Scientist: The surface this nanobody covers is a patch of helices on a DUF4325 domain-containing protein from Flavobacterium, where hydrophobic side chains lie among polar and charged ones.

The target sequence is: MKTQTKILLSSIVSNTETNSEGVKLFCVITKAIRNEESILLEIDSNMTLSSSFLNSSLGEVIDNYNLGILKTYLKVQTTKTQFERINTYLNKYNNAYHS

The starting nanobody is: QVQLVESGGGSVQAGGSLRLSCAASGSIDSLQFFGWFRQAPGKEREGVAALIRAAERTYYANSVKGRFTVSLDNAKNTVYLQMNSLKPEDTALYYCAAALGSGRRWDRPVPDAYWGQGTQVTVSA

Co-folded model of the target and the binder:
């Protein structure tokens, strides 16, 4: 069984605005994938995830792996509204670039 | 600020080997993409090999698969390209590139990638 590690996004990044900060999350996710460990990422409700941040984090994982692998190793804990925004982003990103 | 300096180029006979080095200076901790590109006279620049650091994934052009190996020494901040079984068609100016990520295509680096000045590889028949 894969272990699941709970991680606070605020413990990984200083902000959710830039591609440089998004790369930090990318590194955490790819480490989890390599180690076959699932992560539960807690995102504070007041964090706004910019497109630059998402592209350099979740988008980069899709580019180097695929959406299925991303969803297998990354689970997100946040508000319903923010969760739906993230899912919409992932589907749009994947459909636009990986159909 | 990141600077890339290639070395290890030279002349070699077909079937020979060369190892290119790309030493990076400055802060590269956030950079995940490291790639090798080449340009022969009269041809467009093409991707040769690339490495995504955190993902530990590598990419190769079909023309070099099985002959070339890209690697990264994190302690030395140096990217290598081991080139074996060299052919005259491998003759080109070889460039190192580095960036935050690969973007959607490893062989088309993002516009803000850092580039070295290149090192010449010449393979004689």
């Amino acid at each position: 069984m894969k272990t699941q590690t709970k991680i606070l996004l605020s413990s990984i990044v200083s902000n959710t605005e830039t591609n440089s900060e998004g790369v930090k999350l990318f590194c955490v996710i790819t480490k989890a994938i390599r180690n076959e460990e699932s992560i539960l990422l807690e995102i504070d409700s007041n964090m706004t995830l910019s497109s630059s941040f998402l592209n350099s984090s979740l988008g980069e994982v899709i580019d180097n792996y695929n959406l299925g692998i991303l969803k297998t190793y990354l689970k997100v804990q946040t508000t319903k509204t923010q969760f739906e925004r993230i899912n919409t982003y992932l589907n749009k990103y994947n459909n636009a670039y990986h159909s | 600020q990141v600077q890339l300096v290639e070395s290890g180029g030279g002349s070699v006979q077909a079937g020979g080997s060369l190892r290119l080095s790309c030493a990076a200076s400055g802060s590269i901790d956030s950079l995940q993409f490291f790639g090798w590109f080449r340009q022969a006279p009269g041809k467009e620049r093409e991707g040769v090999a690339a490495l995504i650091r955190a993902a530990e994934r590598t990419y190769y052009a079909n023309s070099v698969k099985g002959r070339f190996t890209v690697s990264l020494d994190n302690a030395k901040n140096t990217v290598y390209l081991q080139m074996n079984s060299l052919k005259p068609e491998d003759t080109a100016l070889y460039y190192c590139a580095a960036a935050l990520g690969s973007g959607r295509r490893w062989d088309r680096p993002v516009p803000d990638a850092y580039w070295g000045q290149g090192t010449q590889v010449t393979v004689s028949a």

How do the two fit together?

Colleague: With each chain numbered sequentially, rather than by an antibody scheme, the binder's CDR1 rests on target F26 and C27. CDR2 shares those residues and extends to T30, R34, N64 and Y65, while CDR3 reaches target V23, E60 and Y97. The structures and binding effects are all computed, and none has been tested experimentally. Each mutant is compared with the reference, the best design so far.

Scientist: Take R57K/G101L. In CDR2, R57 lies against target N64 and Y65 and hydrogen-bonds to the N64 backbone. In CDR3, G101 only grazes target E60. What happens?

Colleague: Predicted affinity rises, and this mutant becomes the reference. K57 keeps the packing without the hydrogen bond, while L101 contacts target N19, V23, S56 and E60. Leucine probably fills space that glycine leaves empty, though the two mutations cannot be judged separately.

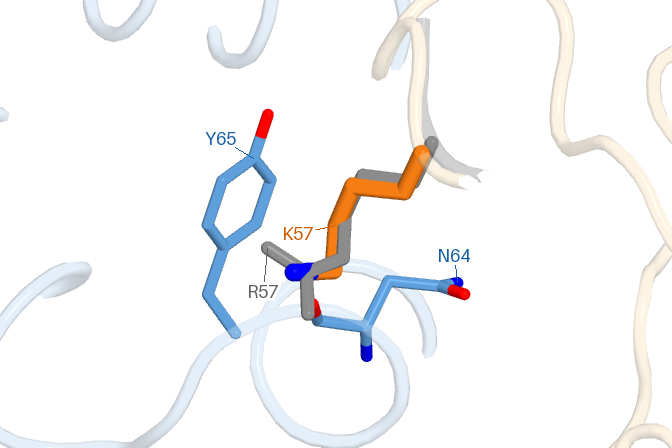
R57K beside target N64 and Y65, with the old side chain gray, the new one orange and target residues blue. In every panel, a dashed line is a polar contact in that particular model; the text counts only contacts that most of the models share.

Scientist: What about A55F/Y59H in CDR2? A55 touches target Y65 and bonds to it through its backbone, and Y59 hydrogen-bonds to target N64.

Colleague: Predicted binding is much weaker. No reliable bound arrangement emerges, so any explanation is tentative: phenylalanine may crowd the alanine's site, and histidine may fall short of N64.

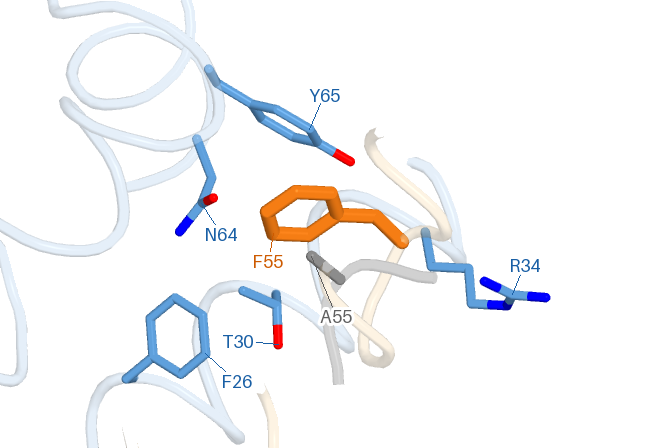
A55F with target F26, T30, R34, N64 and Y65.

Scientist: And A55V/L101A? That changes the same alanine beside target Y65, along with the leucine spanning target N19, V23, S56 and E60.

Colleague: The pair is predicted to weaken binding. V55 touches target F26, T30, N64 and Y65 but lacks the backbone hydrogen bond, and A101 hardly reaches E60. The added contact at 55 apparently fails to offset those losses.

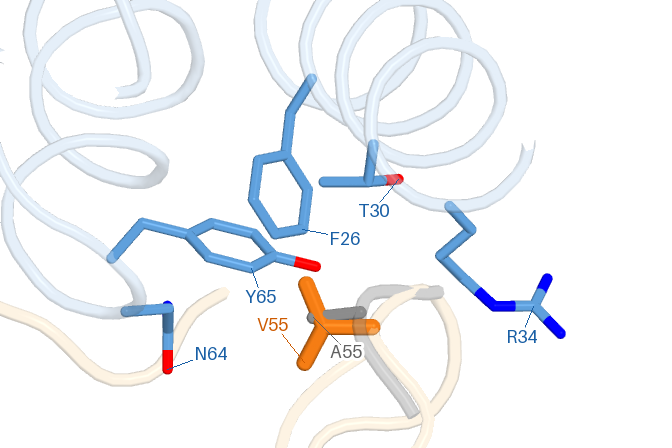
A55V among target F26, T30, R34, N64 and Y65.

Scientist: In CDR3, S102 hydrogen-bonds to target E60 and N64, while V110 has no lasting contact with the target. How does S102R/V110P fare?

Colleague: It is predicted to stabilize the complex, and both mutations carry forward. R102 keeps a backbone bond to E60, lies against target D63 and bonds to its backbone. Binder G103 gains a backbone bond to E60, and binder R104 gains a salt bridge with D63 and a hydrogen bond to target Y93. A long, positive side chain plausibly suits this acidic patch. P110 stays off the target, and its contribution is unclear.

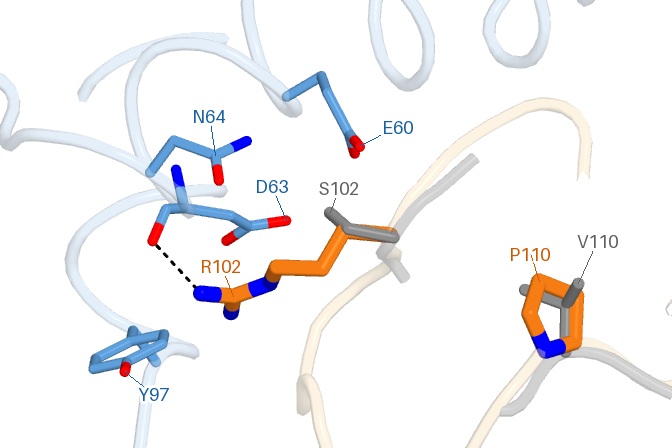
S102R/V110P with target E60, D63, N64 and Y97.

Scientist: Consider Q32E/R102Q. Q32 in CDR1 now rests on target V23, and R102 has those contacts with E60 and D63.

Colleague: Predicted affinity falls sharply, and the binder cannot be placed with confidence. Both mutations shift its charge in the negative direction, which may be unfavorable against a site containing E60 and D63.

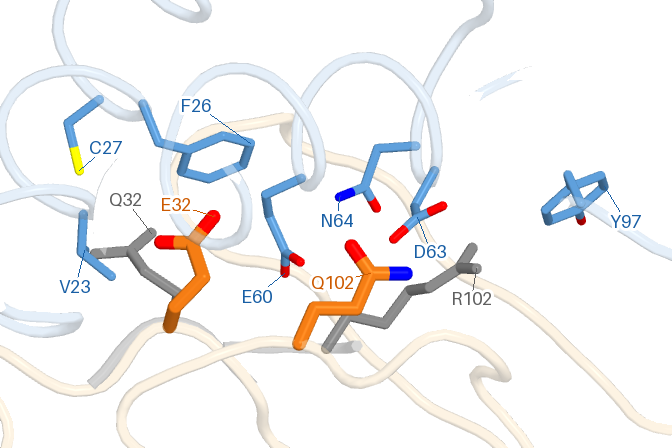
Q32E/R102Q laid onto the reference pose, near target V23, F26, C27, E60 and D63.

Scientist: A54 in CDR2 sits against target C27 and T30, with a backbone bond to target R34. What does A54S/L101V do, given that L101 now touches target V23, S56 and E60?

Colleague: Predicted binding is stronger, making this the new reference. S54 keeps the C27 contact and the R34 bond and adds a hydrogen bond to T30. V101 still meets S56 and E60, though no longer V23. The small hydroxyl looks well matched to T30, but valine may also contribute.

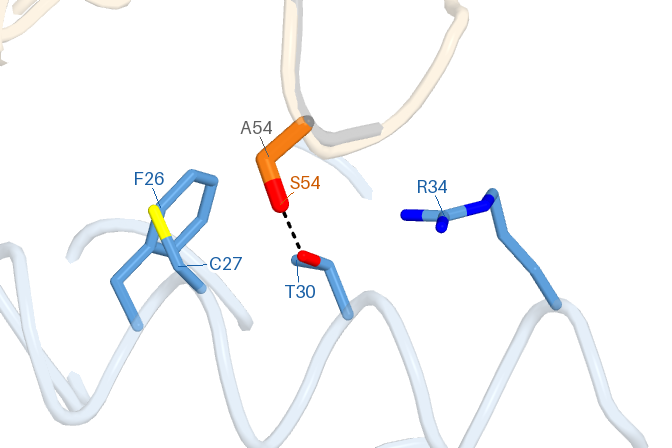
A54S beside target F26, C27, T30 and R34.

Scientist: How about A55Y alone? The alanine nestles against target T30 and Y65, its backbone bonded to Y65.

Colleague: That mutation is predicted to destabilize the complex greatly. There is no dependable structure to inspect, but the likely trouble is fitting a large ring where the binder's backbone runs so close to the target.

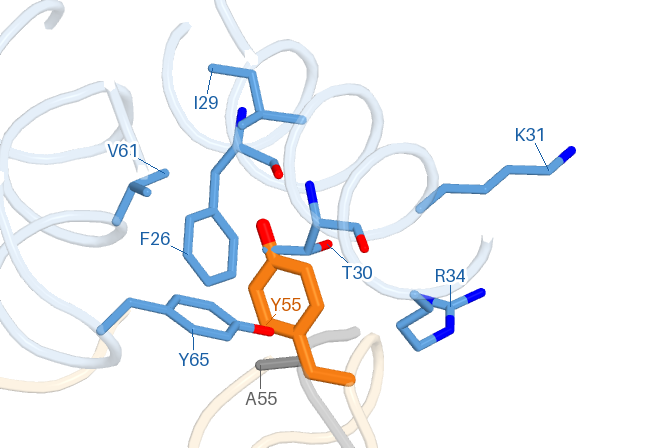
A55Y laid onto the reference pose, with target residues including F26, T30, R34 and Y65.

Scientist: In CDR3, L100 covers target N19, S20 and V23. R104 forms a salt bridge with target D63, hydrogen-bonds to Y93 and lies against Y93 and Y97. What comes of L100R/R104H?

Colleague: A steep fall in predicted affinity, with no convincing placement of the binder. Arginine at 100 may bring charge too near the hydrophobic V23. Histidine, shorter and mostly neutral, probably cannot span the aspartate and both tyrosines.

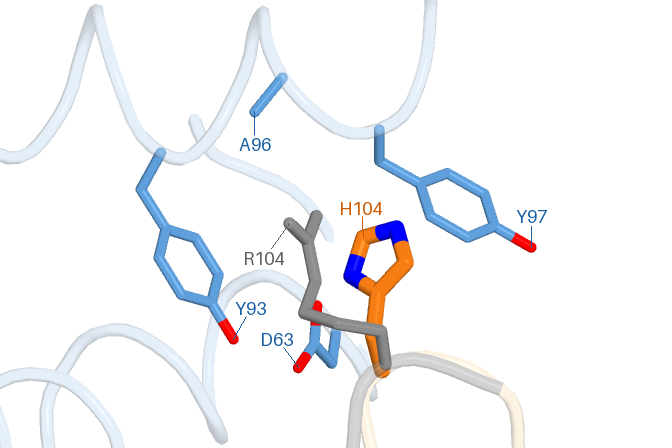
R104H laid onto the reference pose, beside target D63, Y93, A96 and Y97.

Scientist: E56R/R104T changes that same arginine, together with CDR2's E56, which forms a salt bridge with target R34. What is the prediction?

Colleague: Binding is predicted to be far weaker, and the bound geometry is uncertain. R56 would face another positive charge, and threonine cannot form a salt bridge with D63. Either could account for the loss.

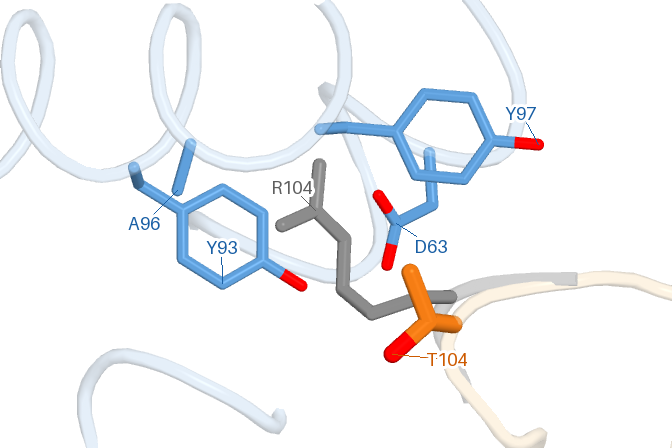
R104T laid onto the reference pose, near target D63, Y93, A96 and Y97.

Scientist: What of V101L/R102S? V101 touches target S56 and E60, and R102 engages target E60, D63 and N64.

Colleague: Together they are predicted to weaken binding substantially. L101 touches the same residues as valine. S102 bonds to E60 but gives up D63 and N64, and binder G103 loses its bond to E60. That pattern points toward the missing arginine, without isolating it.

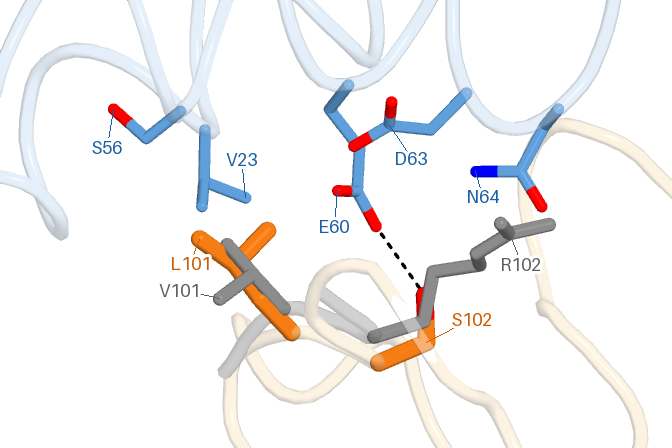
V101L/R102S with target V23, S56, E60, D63 and N64.

Scientist: Binder Y59 hydrogen-bonds to target N64. What happens with Y59Q?

Colleague: Predicted affinity falls a long way. Q59 makes no persistent contact, and binder K57 loses a bond to the N64 backbone that it has in the current reference. Glutamine can form hydrogen bonds too, so tyrosine's advantage probably lies in its reach and rigidity.

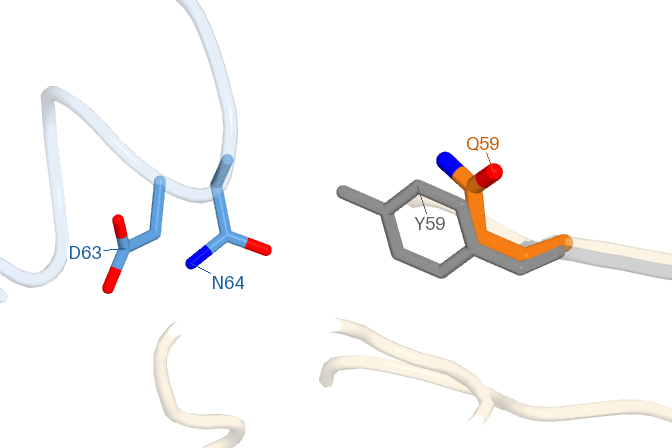
Y59Q beside target D63 and N64.

Scientist: And R102L by itself? The arginine lies along target D63 and N64, with hydrogen bonds to E60 and the D63 backbone.

Colleague: It is predicted to destabilize the complex severely, leaving no trustworthy pose. Leucine offers hydrocarbon surface but neither charge nor side-chain hydrogen bonds, which suggests that packing alone is insufficient here.

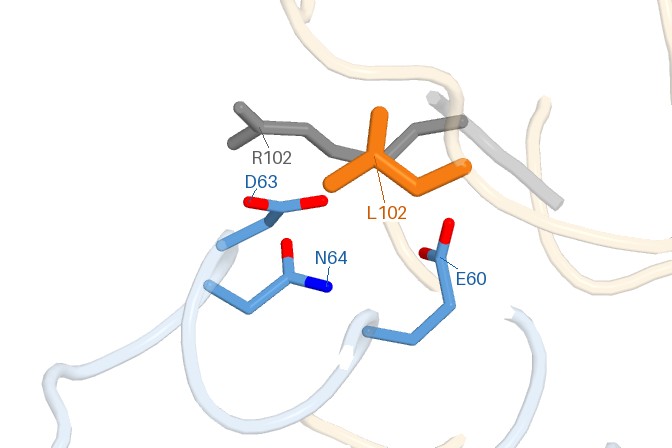
R102L laid onto the reference pose, with target E60, D63 and N64.

Scientist: In CDR2, S54 touches target C27 and bonds to T30 and R34, while E56 pairs with R34's charge. How does S54Q/E56V compare?

Colleague: Predicted binding is weaker. Q54 still touches C27 and V56 touches R34, but the hydrogen bonds and salt bridge disappear. Glutamine may be too long to bond as serine does, and valine has no charge to offer.

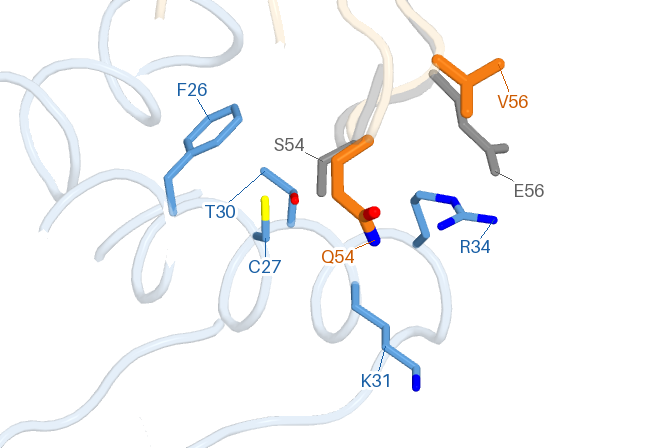
S54Q/E56V with target F26, C27, T30, K31 and R34.

Scientist: What does V101K do, where the valine rests on target S56 and E60?

Colleague: It is predicted to strengthen binding, and K101 joins the reference. Lysine keeps both contacts and adds a salt bridge with E60. Binder R102 gains a hydrogen bond to target N64, although binder G103 loses its bond to E60. Lysine's hydrocarbon stem seems to preserve the packing while its tip complements the acid.

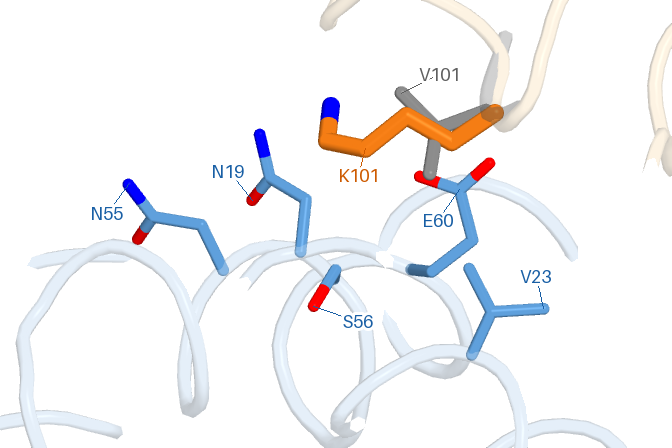
V101K among target N19, V23, N55, S56 and E60.

Scientist: Consider L100A/R104H. L100 lies over target N19, S20 and V23, and R104 spans target D63, Y93 and Y97.

Colleague: Predicted affinity falls markedly. A100 has no stable hold on the target. H104 touches target N55 and Y93, with a backbone bond to Y93, but loses D63 and Y97. Binder K101 also loses its salt bridge. Both replacements appear too short to maintain the loop's contacts.

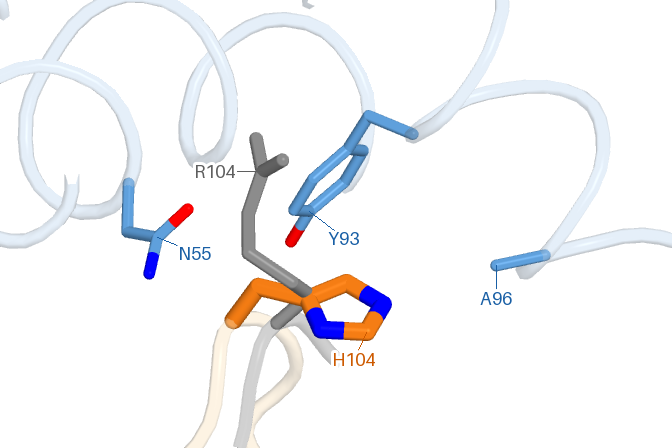
R104H near target N55, Y93 and A96, with the reference binder laid onto the new pose.

Scientist: What about S54A/R102S? The serine's hydroxyl bonds to target T30, and the arginine bonds to target E60, D63 and N64.

Colleague: This mutant has much weaker predicted binding. A54 loses the T30 bond, while S102 bonds to E60 and N64 but leaves D63. Binder G103 regains its E60 bond, yet binder K101 and R104 both lose their salt bridges. R102 may therefore help position its neighbors, though the change at 54 could share the blame.

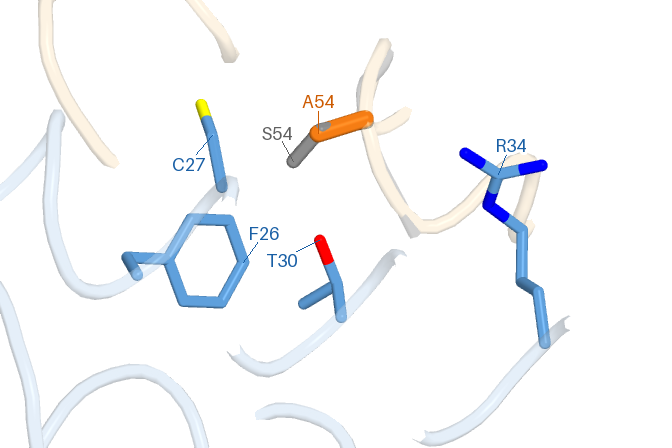
S54A beside target F26, C27, T30 and R34.

Scientist: A55 touches target Y65, and Y59 bonds to target N64. What follows from A55M/Y59N?

Colleague: The pair is predicted to destabilize the complex considerably, and the binder sits differently. M55 now contacts target Y89, K92 and Y93, with a backbone bond to target N55, while N59 bonds to target D63. Extra bulk at 55 and less reach at 59 may disfavor the original arrangement.

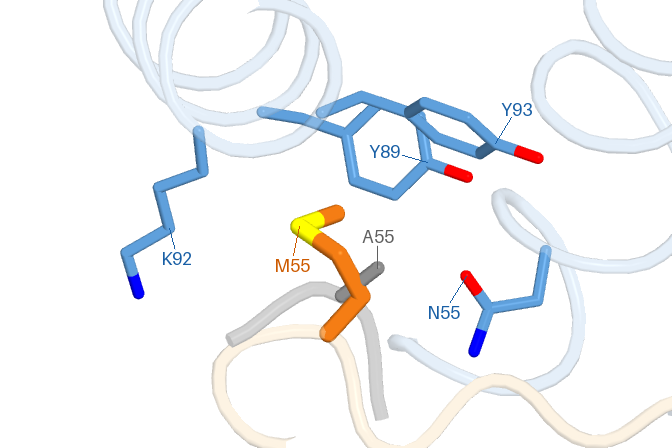
A55M with target N55, Y89, K92 and Y93, and the reference binder laid onto the new pose.

Scientist: Which design comes out best overall?

Colleague: The one carrying A54S/R57K/G101K/S102R/V110P relative to the start. Its predicted binding is far stronger than the starting nanobody's, and its interface is modeled with confidence.

Its sequence is: QVQLVESGGGSVQAGGSLRLSCAASGSIDSLQFFGWFRQAPGKEREGVAALIRSAEKTYYANSVKGRFTVSLDNAKNTVYLQMNSLKPEDTALYYCAAALKRGRRWDRPPPDAYWGQGTQVTVSA

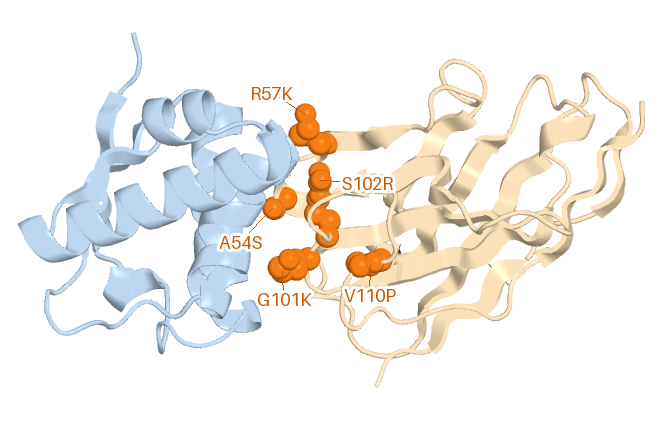
The whole final complex, with the target pale blue, the binder pale orange and side chains that differ from the start as orange spheres.

Scientist: So what does this target want from a binder?

Colleague: The predictions favor long, positive CDR3 side chains facing target E60 and D63: lysine at 101, arginine at 102, and arginine at 104, which also meets target Y93 and Y97. Beside them, leucine at 100 covers target N19, S20 and V23. In CDR2, they favor a small hydrogen-bonding residue at 54 for target T30, alanine at 55 against Y65, an acid at 56 opposite R34, and tyrosine at 59 reaching N64. Single mutations support the choices at 55, 59, 101 and 102, while the others, including K57 and P110, rest on paired changes.

The predictions argue against enlarging 55, shortening 59, replacing L100, removing the acid at 56, or giving up the arginine at 102 or 104.